The starting design is an antibody Fv modelled against a putative Se/S carrier protein-like domain-containing protein from Eubacteriales. It sits across a target helix, the loop that follows and the neighbouring strands.

Target sequence: MDCLAVYDSGNYTIKMCRHFEKKGYAFEVISLPCKIAHTGCSYCLKFPEEYKDMVVAESKAMNYPVRYLYRVVKGHLKNTYEKIPL

Starting design: VH: QVQLVQSGAEVKKPGASVKVSCKASGYIFTKFDIHWVRQAPGQGLEWMGRIKPKDGDTKYAPRLQDRVTMTRDTSTSTVYMELSSLRSEDTAVYYCARARLLSRLFGILSFYWGQGTTVTVSS VL: DVVMTQSPLSLPVTLGQPASISCKSSQSLLNSNGNFGLNWFQQRPGQSPRRLIYKNFLDDSGVPDRFSGSGSGTDFTLKISRVEAEDVGVYYCMQYLDDPFTFGQGTRLEIK

All structures and binding outcomes here are computed rather than measured. Numbering is sequential along each chain, and binder residues are marked VH or VL.

CDR-H1 covers the target's loop from Gly24 to Ala26, while CDR-H3 reaches from the helix to the target's Val29 and Tyr43. CDR-L2 faces the target's positively charged Arg18 and Lys22. Each trial alters the working design, meaning the best so far, and a swap is kept only when the prediction improves.

## Trial 1: VH 27

We change VH tyrosine 27 to aspartate, removing a CDR-H1 ring that rests on the target's Gly24. The result is predicted to be a poorer binder. No reliable pose emerges, perhaps because a small, charged side chain cannot cover the exposed backbone at a glycine as a ring does.

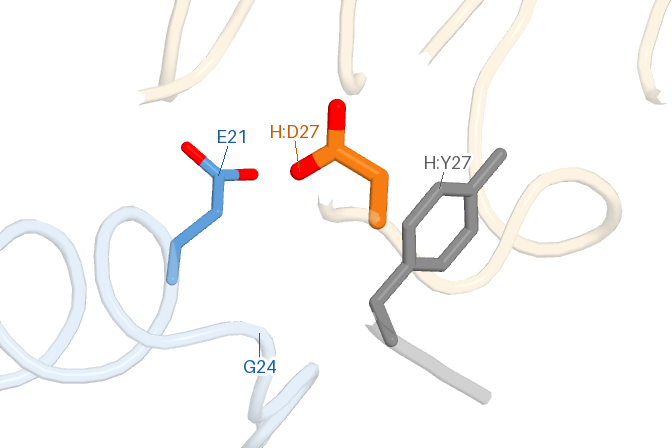
VH tyrosine 27 (gray) to aspartate (orange), with the target's Glu21 and Gly24 in blue. Dashes in these pictures mark polar contacts in a single prediction; only those that persist from model to model count as bonds in the text.

## Trial 2: VH 109

In CDR-H3, VH leucine 109 to histidine replaces a side chain nestled against the target's Cys17, Arg18 and Glu21. This variant is expected to lose affinity. Its placement is uncertain, but a polar ring plausibly fits the helix less well than a flexible hydrocarbon.

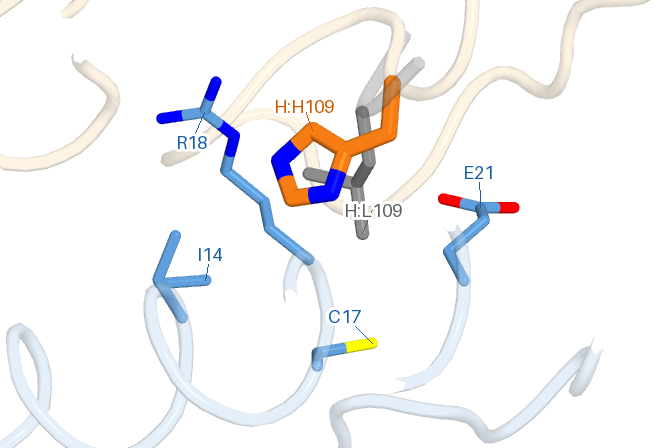
VH leucine 109 to histidine, laid onto the earlier pose beside the target's Cys17, Arg18 and Glu21.

## Trial 3: VL 59

VL aspartate 59 to tyrosine alters a CDR-L2 residue that forms salt bridges with the target's Arg18 and Lys22. Modelled binding worsens. The new contacts are unresolved, though a neutral tyrosine cannot replace that charge pairing.

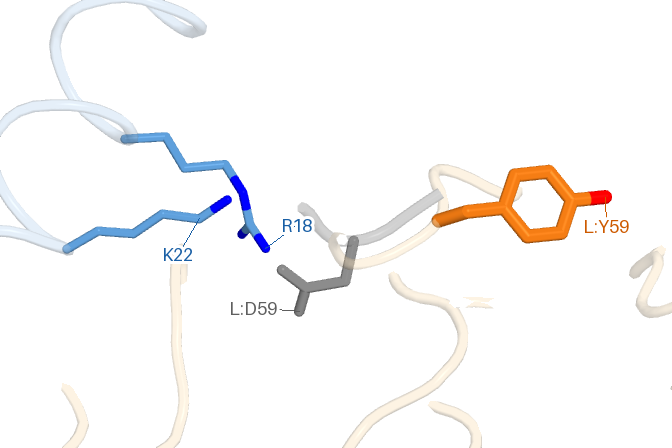
VL aspartate 59 to tyrosine, with the target's Arg18 and Lys22.

## Trial 4: VH 32

VH phenylalanine 32 to histidine changes the CDR-H1 ring lying against the target's Glu21, Gly24, Tyr25 and Ala26. Computed affinity falls below that of the working design. The complex has no dependable pose; the smaller, more polar ring probably covers this loop less well.

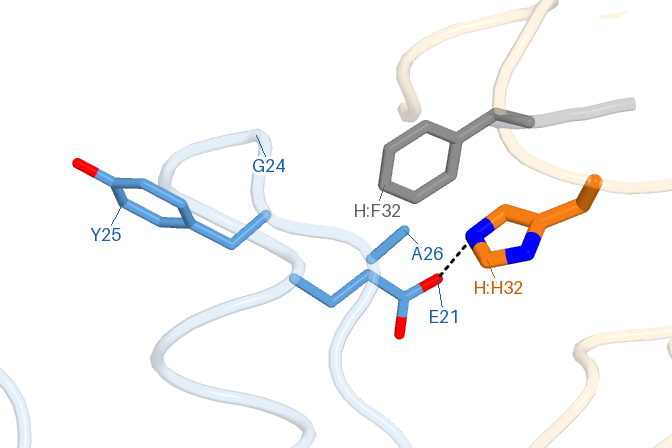
VH phenylalanine 32 to histidine, near the target's Glu21, Gly24, Tyr25 and Ala26.

## Trial 5: VH 100, 110 and 112

Three VH swaps come together in CDR-H3: arginine 100 to histidine, serine 110 to aspartate and tyrosine 112 to aspartate. The arginine forms a salt bridge with the target's Glu21, touches its Ala26 and hydrogen-bonds to its Phe27 backbone. The serine grazes Glu21, and the tyrosine leans on the target's Lys22 and hydrogen-bonds to its backbone.

According to the prediction, this variant binds worse, and it cannot be placed reliably. Added negative charge near Glu21 may be repelled, but no single swap can be blamed.

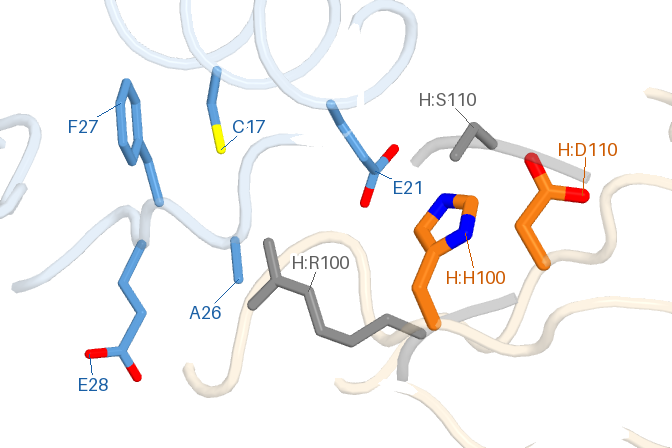
VH arginine 100 to histidine and serine 110 to aspartate, with the target's Glu21, Ala26 and Phe27.

## Trial 6: VL 60

VL aspartate 60 to asparagine neutralizes a CDR-L2 residue that only brushes the target's Arg18 and Lys22. Predicted binding is on par with the working design, so the swap is not kept. The asparagine makes no lasting contact, and the charge seems to contribute little in this setting.

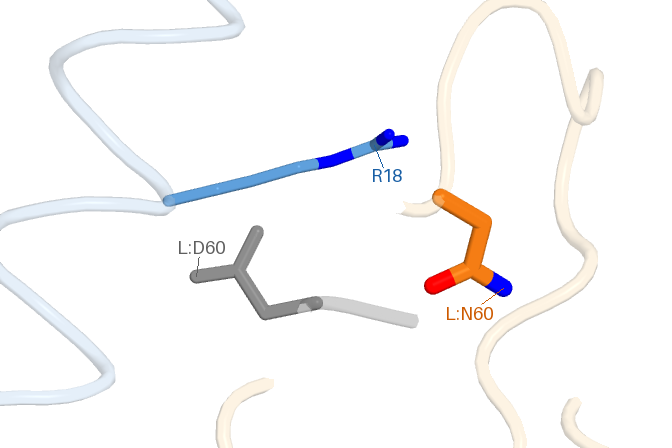
VL aspartate 60 to asparagine near the target's Arg18, with the old binder laid onto the new pose.

## Trial 7: VH 109

VH leucine 109 to glutamate puts a charge where the leucine meets the target's Cys17, Arg18 and Glu21. The variant is expected to lose affinity, and its pose is unsettled. Together with the histidine result, this suggests a preference for a nonpolar side chain.

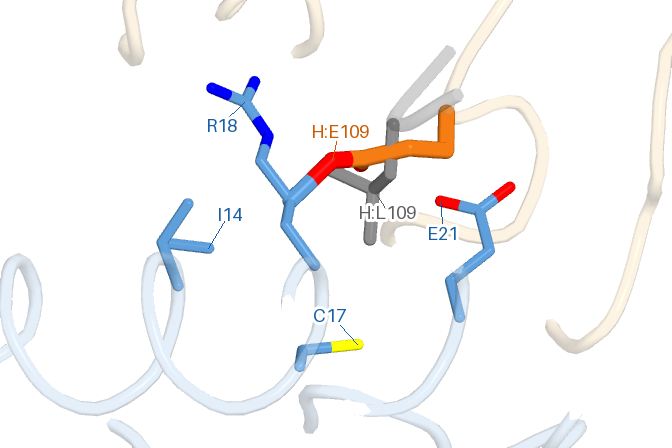
VH leucine 109 to glutamate, with the target's Ile14, Cys17, Arg18 and Glu21.

## Trial 8: VH 100

VH arginine 100 to leucine changes only the residue that engages the target's Glu21, Ala26 and Phe27 backbone. Modelled binding worsens. No clear pose results, but leucine can supply neither the salt bridge nor a side-chain hydrogen bond, which likely explains the loss.

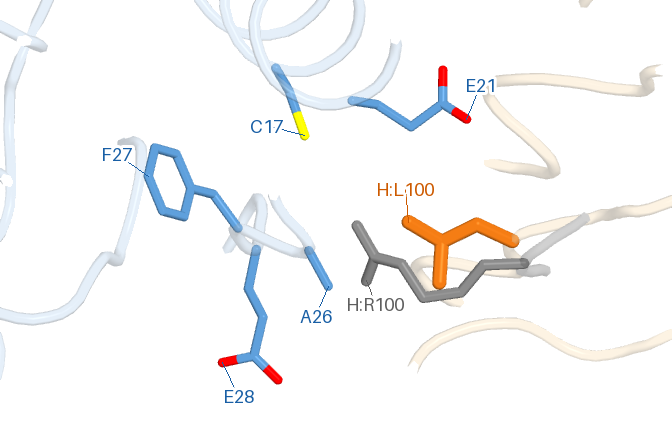
VH arginine 100 to leucine, with the target's Glu21, Ala26, Phe27 and Glu28.

## Trial 9: VL 59

VL aspartate 59 to tryptophan replaces the partner of the target's Arg18 and Lys22 with a large ring. Computed affinity decreases, and the contacts cannot be read with confidence. As with tyrosine, trading charge for bulk appears to suit this position poorly.

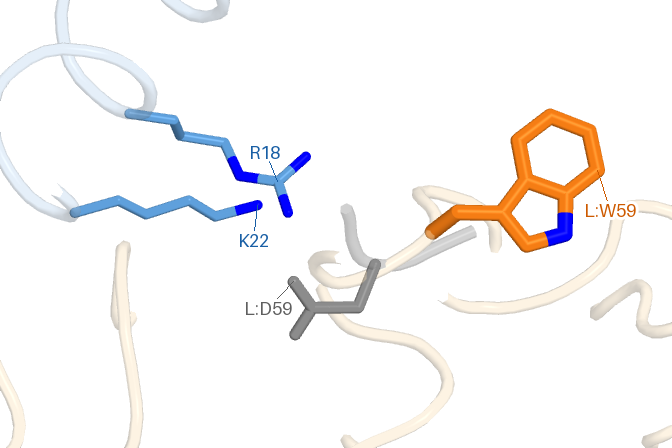
VL aspartate 59 to tryptophan, laid onto the earlier pose beside the target's Arg18 and Lys22.

## Trial 10: VH 31 and 105, VL 59

This trial combines VH lysine 31 to asparagine, VH leucine 105 to valine and VL aspartate 59 to serine. The lysine, in CDR-H1, rests on the target's Ala26; the leucine, in CDR-H3, skims its Tyr43; and the aspartate pairs with its Arg18 and Lys22. The prediction has this variant binding better, and all three swaps enter the working design.

VH Asn31 keeps the Ala26 contact and adds a hydrogen bond to the target's Gly24 backbone, while VH Val105 has no consistent partner. VL Ser59 hardly reaches Arg18, but the unchanged VL Ser61 now hydrogen-bonds to it. The new bonds may outweigh the lost salt bridges, though the credit cannot be divided among the swaps.

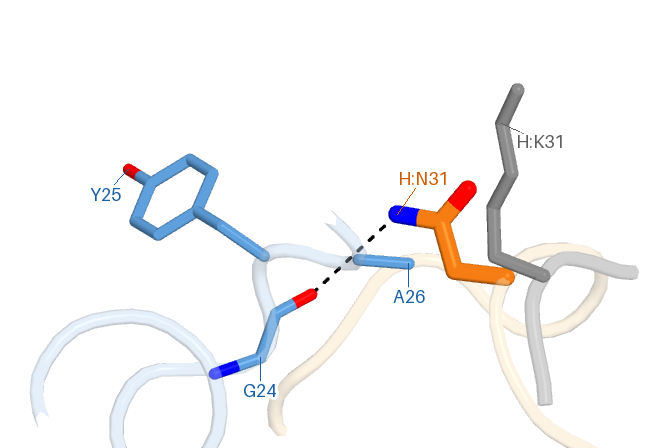
VH lysine 31 to asparagine, with the target's Gly24, Tyr25 and Ala26.

## Trial 11: VH 101

VH leucine 101 to isoleucine alters a CDR-H3 residue with no stable hold on the target. The result is predicted to be a far poorer binder, without a trustworthy pose. Contacts do not explain this; isoleucine branches closer to the backbone and might disturb the loop's shape.

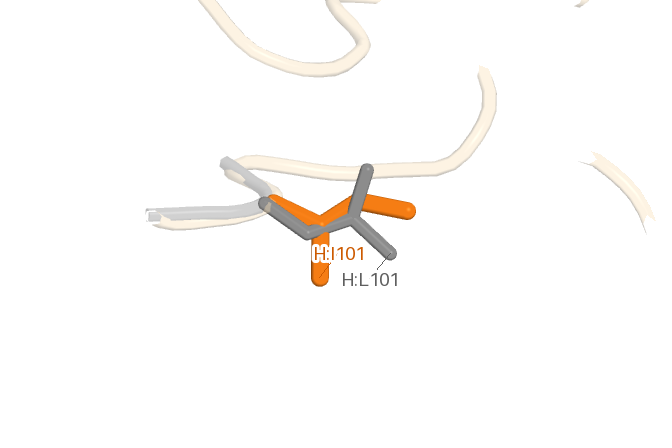
VH leucine 101 to isoleucine, with no target residue close enough to draw.

## Trial 12: VL 60

VL aspartate 60 to tryptophan replaces a residue that by now forms a salt bridge with the target's Arg18. The variant is expected to gain affinity and becomes the working design.

The tryptophan lies against Arg18, and the pose shifts. VH Arg100 moves its salt bridge from the target's Glu21 to Glu28, and VH Arg98 trades a hydrogen bond to the Glu21 backbone for a salt bridge with that residue. VH Leu102 reaches the target's Cys17, while VH Asn31 loses its bond to the target's Gly24. Aromatic rings often stack well on arginine, but the gain may owe as much to the rearrangement.

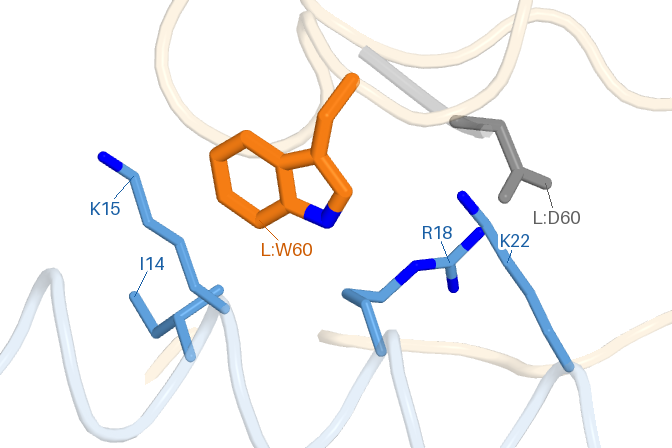
VL aspartate 60 to tryptophan near the target's Ile14, Lys15, Arg18 and Lys22, with the old binder laid onto the new pose.

## Trial 13: VL 59

VL serine 59 to aspartate returns the original residue to a position that currently has no regular target contact. Modelled binding improves, and the swap is kept. The aspartate sits against the target's Arg18 and forms a salt bridge with it, the likely source of the gain. The earlier serine may simply have travelled with helpful swaps.

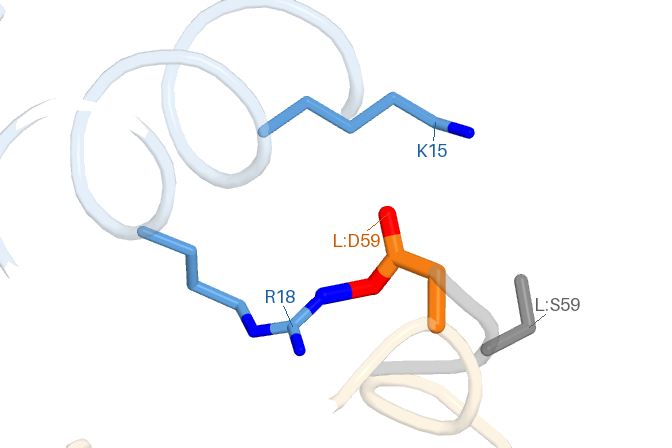
VL serine 59 to aspartate, with the target's Lys15 and Arg18.

## Trial 14: VH 27, 100 and 103

The swaps, all in VH, are tyrosine 27 to phenylalanine, arginine 100 to aspartate and serine 103 to glycine. On the target, the tyrosine covers Gly24, the arginine touches Ala26 and pairs with Glu28, and the serine contacts Val29 and hydrogen-bonds to its backbone.

Computed affinity drops far below that of the working design, and no convincing pose remains. Charge reversal beside Glu28 is a plausible cause, but the glycine may also loosen CDR-H3, and the effects cannot be separated.

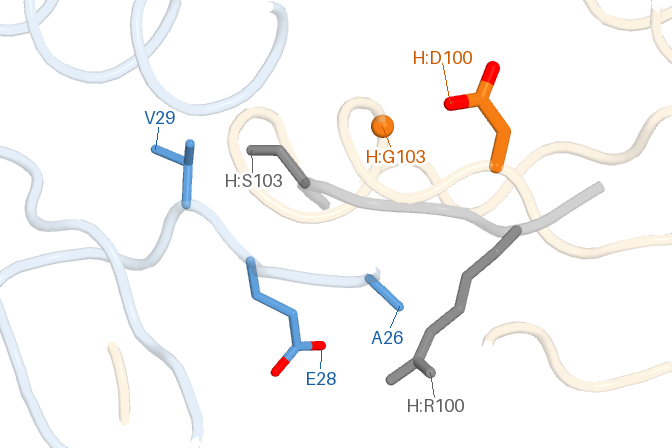
VH arginine 100 to aspartate and serine 103 to glycine, with the target's Ala26, Glu28 and Val29.

## Trial 15: VH 101

VH leucine 101 to isoleucine is tried on the present working design, where the leucine just grazes the target's Glu28. According to the prediction, the variant binds better, and it is kept.

The isoleucine itself makes no persistent contact, but VH Ile108 now settles against the target's Val29, suggesting an indirect effect on loop shape. The same swap was strongly disfavored before the pose shifted, so its effect seems to depend on how the loop sits.

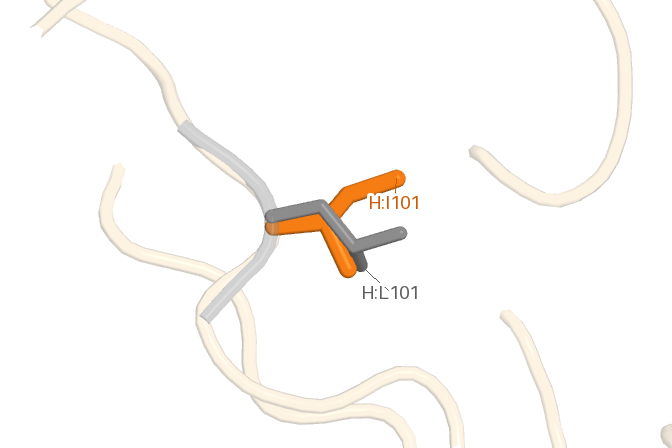
VH leucine 101 to isoleucine, with no target residue within drawing range.

## The resulting design

The variant from trial 15 is the best overall, with a confidently modelled interface and far better predicted binding than the start. It carries VH Asn31, Ile101 and Val105, and VL Trp60.

Final design: VH: QVQLVQSGAEVKKPGASVKVSCKASGYIFTNFDIHWVRQAPGQGLEWMGRIKPKDGDTKYAPRLQDRVTMTRDTSTSTVYMELSSLRSEDTAVYYCARARILSRVFGILSFYWGQGTTVTVSS VL: DVVMTQSPLSLPVTLGQPASISCKSSQSLLNSNGNFGLNWFQQRPGQSPRRLIYKNFLDWSGVPDRFSGSGSGTDFTLKISRVEAEDVGVYYCMQYLDDPFTFGQGTRLEIK

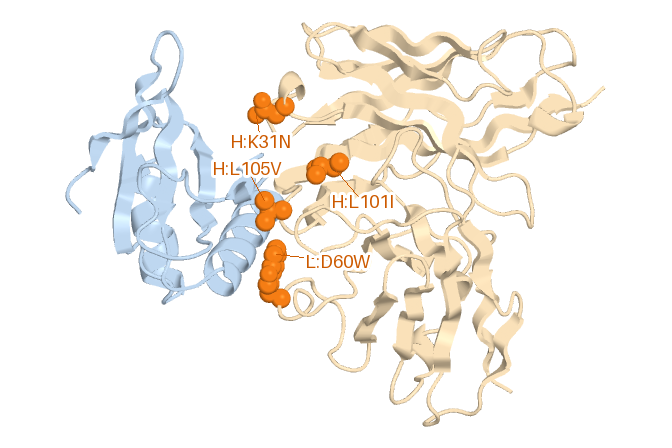
The whole final complex, with the target pale blue, the binder pale orange and side chains that differ from the start as orange spheres.

Along the target's basic helix, the predictions favor an acid beside an aromatic ring. In the final model, VL Asp59 pairs with the target's Lys15 and VL Trp60 lies on its Arg18. Over the target's loop, they favor the rings of VH Tyr27 and Phe32, with a positive VH Arg100 reaching the target's Glu28.

CDR-H3 supplies the nonpolar centre, with VH Leu102, Val105, Phe106 and Ile108 together covering the target's Ile14, Cys17, Val29 and Tyr43. VH Leu102 and Ser103 also hydrogen-bond to the Val29 backbone, although none of these positions is tested alone.

The predictions argue against bulky rings at VL 59, smaller polar residues at VH 27 and 32, polar side chains at VH 109, and losing the arginine at VH 100. They favor isoleucine at VH 101 only in the later pose, so a rejected swap can merit another trial once the binder sits differently.